Engineer: A loop aspartate stands out in the largely nonpolar site on this target, a VOC domain-containing protein from Bacteroidota.

The target sequence is MKIHTVKLETPALSQVTDFYRLLGLEVITAEAGKTHVRIGSSWLVFSEKPSTTGIYHFAFNIPCNHIREGMAWLERAGIVLIANEKGENQIDFPNWNAEATYFFDPAGNIVELIARRDLQNESEQSFGPDSLLEISEIGIVTDDVPAWNARAETEFGIPPFNKQKPAADFSALGSDMGLFIVVSEGRKWFLTDIPAGKAPLEVSFENDRGEVFDIKI

The starting 65-residue minibinder is MTVDEVLEEFLKKANKTLQTIFLSLKNFFLRAPKTTDAEAFKKFMDSREKIFKSRGNLSGLFKGN

Modelled complex:
Amino acid sequence: MKIHTVKLETPALSQVTDFYRLLGLEVITAEAGKTHVRIGSSWLVFSEKPSTTGIYHFAFNIPCNHIREGMAWLERAGIVLIANEKGENQIDFPNWNAEATYFFDPAGNIVELIARRDLQNESEQSFGPDSLLEISEIGIVTDDVPAWNARAETEFGIPPFNKQKPAADFSALGSDMGLFIVVSEGRKWFLTDIPAGKAPLEVSFENDRGEVFDIKI
Amino acid sequence: MTVDEVLEEFLKKANKTLQTIFLSLKNFFLRAPKTTDAEAFKKFMDSREKIFKSRGNLSGLFKGN
Repeated sequence: MKIHTVKLETPALSQVTDFYRLLGLEVITAEAGKTHVRIGSSWLVFSEKPSTTGIYHFAFNIPCNHIREGMAWLERAGIVLIANEKGENQIDFPNWNAEATYFFDPAGNIVELIARRDLQNESEQSFGPDSLLEISEIGIVTDDVPAWNARAETEFGIPPFNKQKPAADFSALGSDMGLFIVVSEGRKWFLTDIPAGKAPLEVSFENDRGEVFDIKI
Repeated sequence: MTVDEVLEEFLKKANKTLQTIFLSLKNFFLRAPKTTDAEAFKKFMDSREKIFKSRGNLSGLFKGN
């Protein structure tokens, strides 16, 4: 799967706009009440909604050799990385052949940089804003994970991720290029005490057959 | 009060996850192109706390009343 656009709501539009701009990302504010952030070949779009109740999880792919450079880049920007119980900020996913680091944006969204070795996308360029290659993951919150998995496969042609065993409360759907991270409502987001909550979400994506979908969740 | 003294008041109310969010908000506030006085920081943090307490998945991260 390739994620083209993720559209989400925020009560903190000016703050998220300034945050992603401070990271040096391309930020477009031409449309009133919206901010478009380029993530390589993907777009992250915030709409201002003072009454929104949810927070989101999304991830960005980086060059597979640059997890430490990505962490240093975030820390130079003043970003506090989320640590596990051992105090580690660099998180290993051996089953995915990947490493990641997590942080919060000013709206409390859970943001991730992930280096996936099976993409074989090594870079010799210095790590910077252009090192964010695409949206790698978008969190989907549902009260029926198996039903959502079945819908994704039958309606959109998005199969289970071949590196993740599905569970009743958690699944990953797609490939290293892009995943839906499907979780039960109330399940804690990884590395945090934040319960997953439903929130308005729109995703434009492409399956492995090149078919394009635009869904509201 | 200083920015760090204001921050400590918010950290006392928060679990580990929310403490990380509040630390990130301080660092973000101090890097923004504006004055860094403690009163402005408190107003910023009060606004964030109100949103987090009133809505969804962050309200449970505050230590009990």

How do they meet?

Analyst: The binder's N15 and T17 hydrogen-bond to that aspartate, D193. Its second helix runs across the target's F104 and P106, while its third helix and following loop reach target P11, I55 and P195. All structures and binding effects here come from a computer model, with nothing measured.

Engineer: What does T17S/L23W/R48I do?

Analyst: This mutant ranks worse than the start. In helix 2, serine keeps the bond to the target's D193 backbone but loses the side-chain bond and the contact with I194. W23, like leucine, only grazes target V80, and I48 in helix 3 remains peripheral. New contacts appear elsewhere, but the thinner hold around D193 may outweigh them.

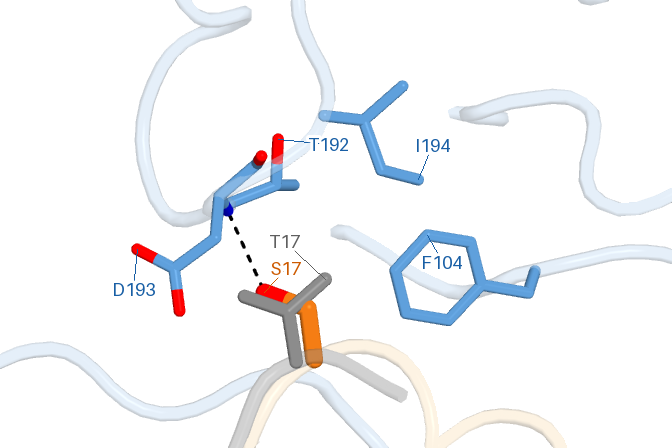
T17S near target T192, D193 and I194, with the old side chain gray, the new one orange and target residues blue. Only one of the repeated predictions is pictured each time, with dashes for its possible hydrogen bonds; the description keeps to bonds found in a majority of the models.

Engineer: And N15S/L25I/F28M?

Analyst: The calculation disfavors it and finds no reliable binding arrangement. In the baseline, loop residue N15 bonds to target D193, while in helix 2, L25 rests on target P106 and F28 touches Q15, D18, F19, L22 and P106. Methionine may cover that patch less well than a flat ring, though any of the substitutions could contribute.

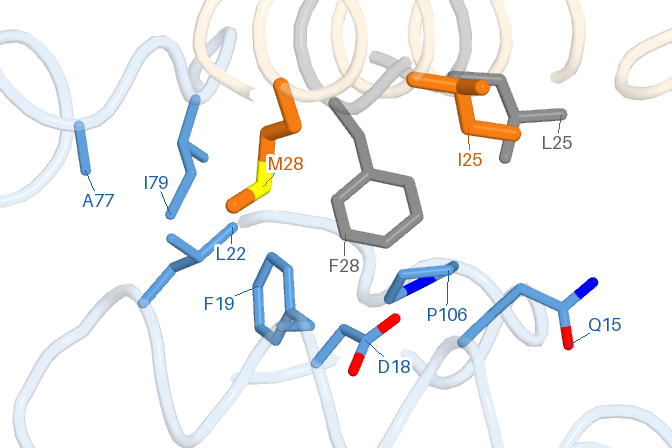
F28M and L25I with target Q15, D18, F19, L22 and P106.

Engineer: What about S24E/F52L?

Analyst: It is predicted to bind far worse, and its placement is uncertain. Binder S24 only brushes target V80, and F52 in helix 3 skims P106 and A107. Glutamate might bring an unpaired charge against the target, or leucine might support the binder's fold less well.

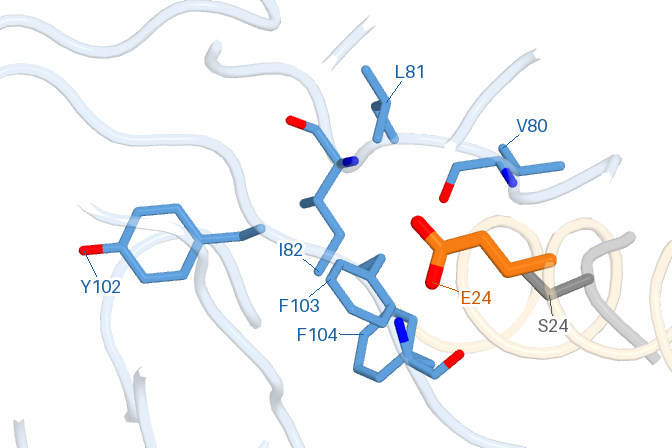
S24E laid onto the baseline structure, near target V80, I82 and F104.

Engineer: How does T20Q/R48K/I51M fare?

Analyst: It ranks better and becomes the baseline. Q20 in helix 2 keeps threonine's contact with target F104. Where arginine made only glancing contact, K48 hydrogen-bonds to target Q15 and the P106 backbone. In helix 3, flexible M51 reaches target A12 as well as P11. Binder F28 loses target L22, but the additions plausibly compensate, with no single substitution isolated.

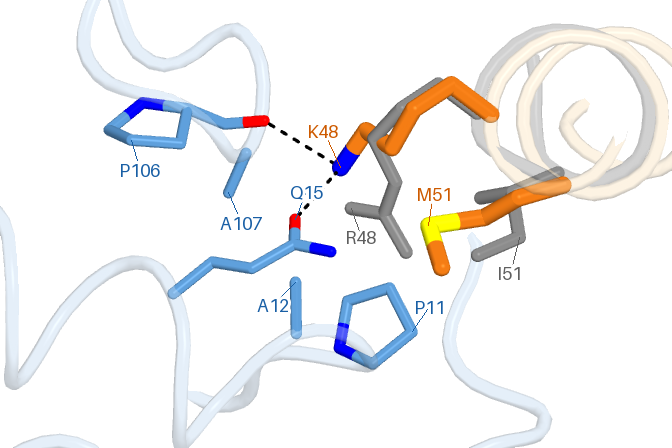
R48K and I51M beside target P11, A12, Q15 and P106.

Engineer: What happens with T36D/G56P/N57S?

Analyst: The ranking hardly moves, so the baseline stays. All are in loops, and position 36 has no lasting target contact either way. P56 sits more fully against target T53 than glycine does. S57 keeps target I55 and trades asparagine's packing against P195 for a backbone hydrogen bond, apparently an even exchange overall.

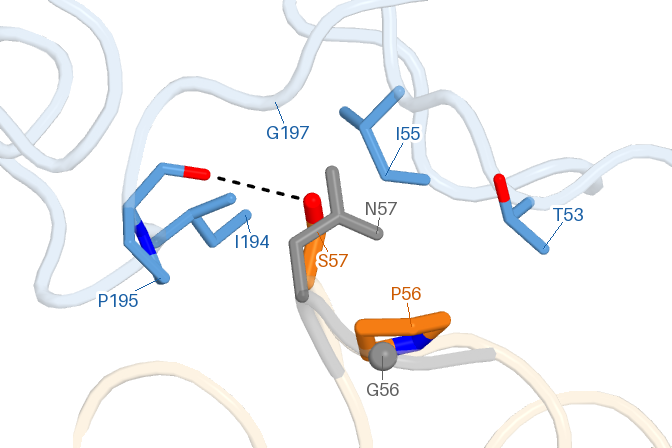
N57S and G56P near target T53, I55 and P195.

Engineer: And M51R/L61F?

Analyst: The calculation strongly disfavors this pair and cannot settle on a complex. Arginine puts a charge where methionine covers the target's nonpolar P11 and A12, which may be costly. Phenylalanine also adds bulk where loop residue L61 lies against target D193, so the cause remains open.

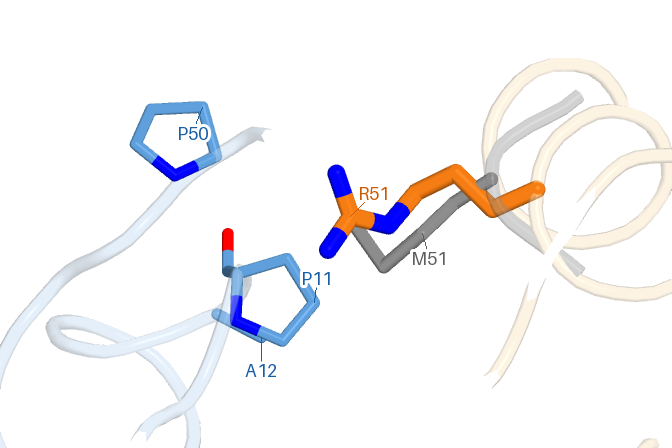
M51R laid onto the baseline structure, beside target P11 and A12.

Engineer: What does S24Q/G56P/N57S give?

Analyst: Predicted binding is about the same. Longer than serine, Q24 reaches target I79 and V80 and bonds to the backbone of V80 and F104. P56 meets target T53, and S57 bonds to that residue's backbone. However, binder N15 loses its D193 bond and R55 its T53 contact, perhaps cancelling the gains.

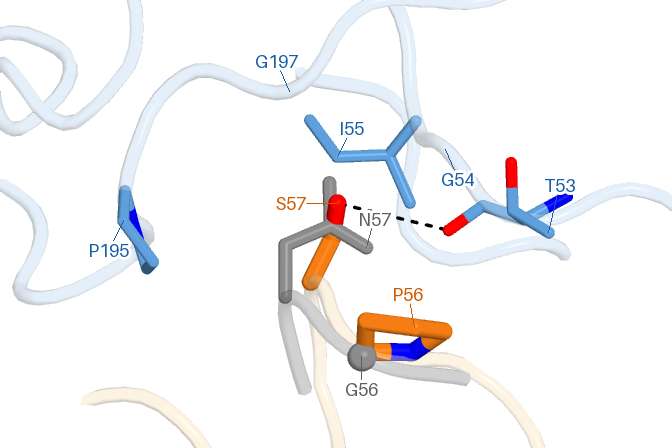
N57S and G56P with target T53, G54, I55 and P195.

Engineer: And S24Q/N57S on their own?

Analyst: This mutant also ranks level with the baseline. Q24 bonds to the target's V80 backbone, and binder F28 regains target L22. The shorter S57 only grazes I55 and P195, which asparagine contacts more fully, so one region may gain what another loses.

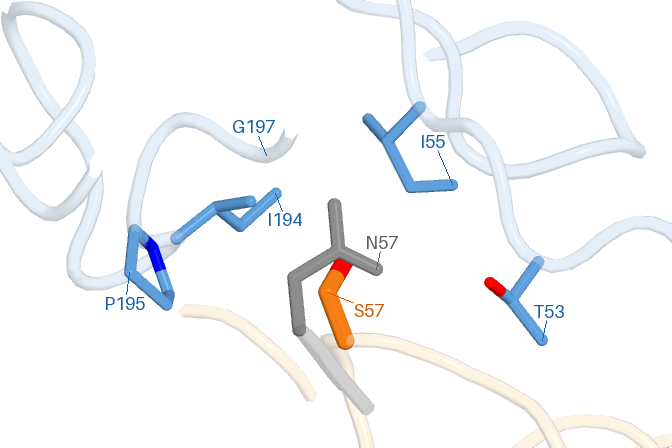
N57S near target T53, I55, I194 and P195.

Engineer: How about N15Y/R55L?

Analyst: These substitutions are predicted to weaken binding greatly, leaving no dependable arrangement. Baseline loop residue R55 lies along target P11, T53 and I55 and bonds to the backbone of G54 and A107. Leucine's side chain cannot donate hydrogen bonds, and bulky tyrosine may not reproduce binder N15's bond to D193.

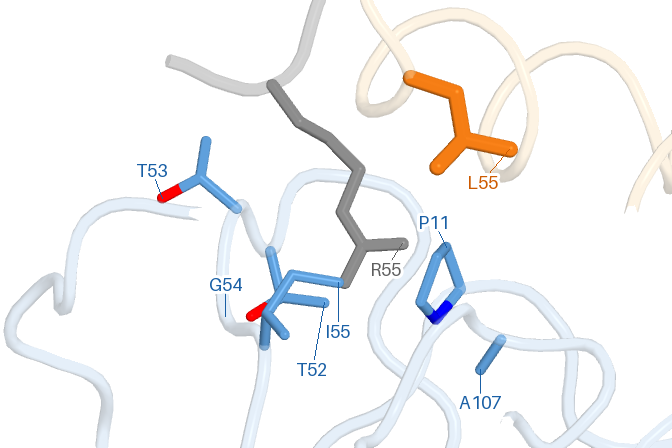
R55L laid onto the baseline structure, among target P11, T53, G54, I55 and A107.

Engineer: What about R55A/N57I?

Analyst: It ranks far worse, with no trustworthy placement. Alanine gives up arginine's reach and polar tip, while isoleucine puts a branched, nonpolar group beside target I55 and P195. Both mutants that replace binder R55 fall sharply, suggesting it anchors this loop, although each carries another substitution.

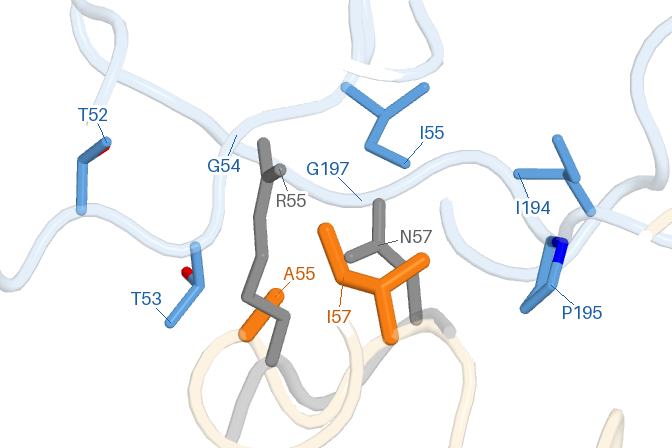
N57I and R55A near target T53, G54, I55 and P195.

Engineer: And S24Q/A40K/N57S?

Analyst: This mutant is predicted to bind worse. Q24 bonds to the target's V80 backbone, S57 bonds to that of P195, and binder Q20 gains target I82. But binder R55 loses P11 and its bonds to G54 and A107. Since S24Q/N57S is neutral, A40K is implicated, presumably indirectly, as this helix 3 position has no steady target contact before or after.

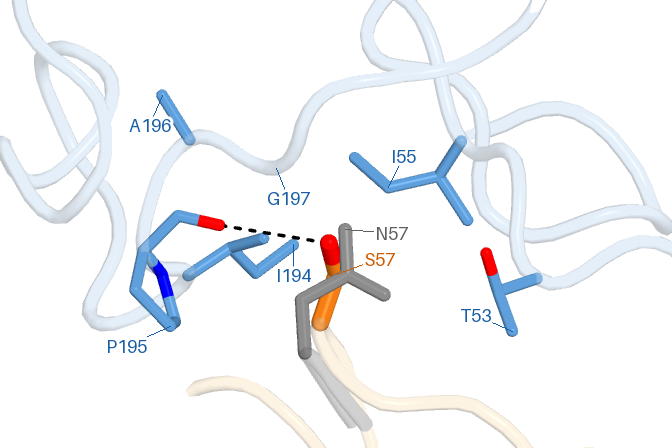
N57S with target T53, I55, P195 and G197.

Engineer: What does F28A/F44Y/F52Y do?

Analyst: It is heavily disfavored by the calculation, and how it would sit is unclear. Alanine removes the ring spanning target Q15, D18, F19 and P106, a likely cost. The tyrosines also add hydroxyls to helix 3, where binder F44 skims target Q15 and F52 skims P106 and A107.

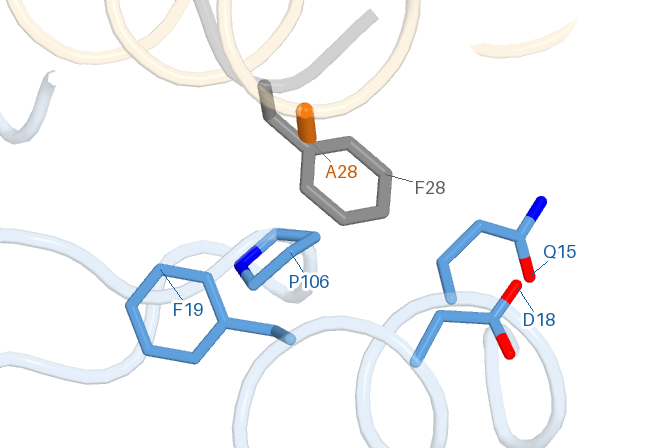
F28A facing target Q15, D18, F19 and P106.

Engineer: How does S24Q/P33F fare?

Analyst: It is predicted to bind far better and becomes the baseline. Q24 bonds to the target's V80 backbone, which serine only approaches, and binder Q20 gains target I82. Position 33 in helix 2 makes no steady contact as either residue. Replacing proline might stabilize the helix, but the contacts don't explain so large a gain. The other S24Q mutants, all carrying N57S, show no improvement, so neither substitution can take sole credit.

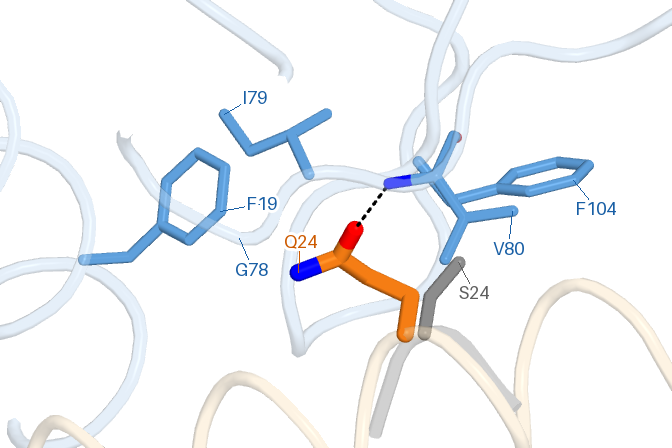
S24Q near target I79, V80 and F104.

Engineer: And I21R/L25A/K48W?

Analyst: This mutant ranks far worse, and no convincing complex emerges. Arginine brings charge where binder I21, in helix 2, meets target F104. Alanine shortens the side chain covering target P106, and tryptophan is much bulkier than the lysine bonding to Q15 and P106. Any of these could be responsible.

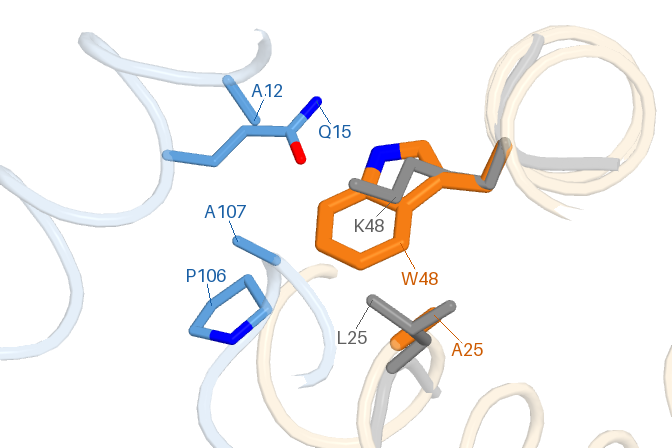
K48W and L25A laid onto the baseline structure, near target Q15, P106 and A107.

Engineer: What about N27Y/N57E?

Analyst: The calculation shows no clear preference, so the baseline stays. In helix 2, tyrosine exchanges asparagine's bond to the target's G78 backbone for contact with V80. E57 leaves target I55 and P195 for G197. Binder Q24 adds V80 contact and an F104 backbone bond, while Q20 loses I82, so the changes seem to balance.

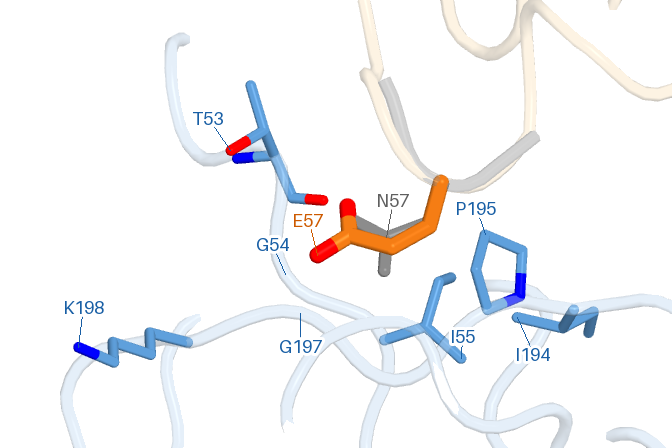
N57E near target I55, P195 and G197.

Engineer: And D4E/K48M/G60P?

Analyst: It ranks about the same and is not carried forward. Position 4 in helix 1 and loop position 60 make no lasting target contact. M48 still lies against target Q15 without lysine's hydrogen bonds, while binder F52 gains target A107 and N27 loses some G78 contact. Those lysine bonds therefore appear dispensable here.

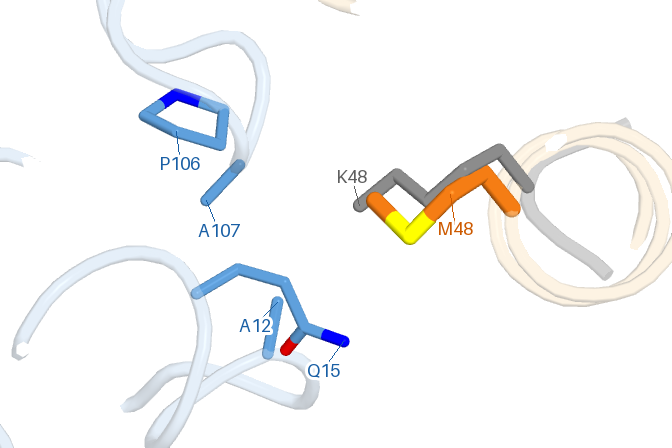
K48M beside target A12, Q15, P106 and A107.

Engineer: Which design is best overall?

Analyst: The one carrying T20Q/S24Q/P33F/R48K/I51M. It ranks far better than the start, and its predicted interface is confident.

Its sequence is MTVDEVLEEFLKKANKTLQQIFLQLKNFFLRAFKTTDAEAFKKFMDSKEKMFKSRGNLSGLFKGN

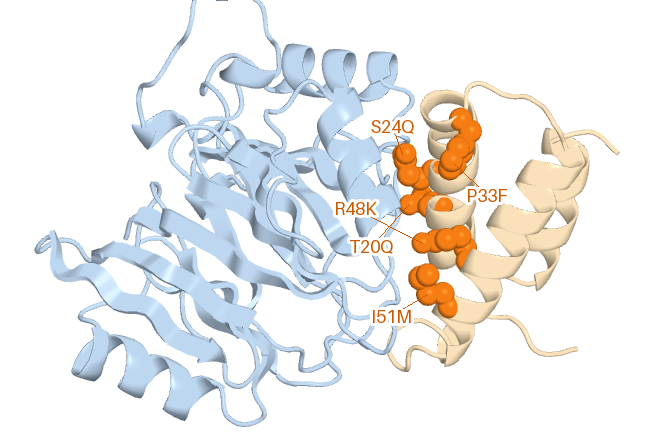
The whole final complex, with the target pale blue, the binder pale orange and side chains that differ from the start as orange spheres.

Engineer: What does this target want from a binder?

Analyst: The predictions favor nonpolar cover flanked by hydrogen bonds, though grouped substitutions make each assignment tentative. On the binder, that means an aromatic F28 over target F19 and P106, aliphatic I21 and L25 against F104 and P106, and M51 over P11 and A12. Binder N15 and T17 supply donors for target D193, R55 reaches the G54 and A107 backbone, and neutral Q24 reaches that of V80. The best design also has Q20 against target I82 and F104, and F33 away from the interface.

Binder position 48 accommodates a long, flexible lysine or methionine, and positions 27, 56 and 57 tolerate some change. The predictions argue against shrinking F28, L25 or T17, replacing R55 with a nonpolar residue, or introducing charge at binder positions 21, 24 or 51.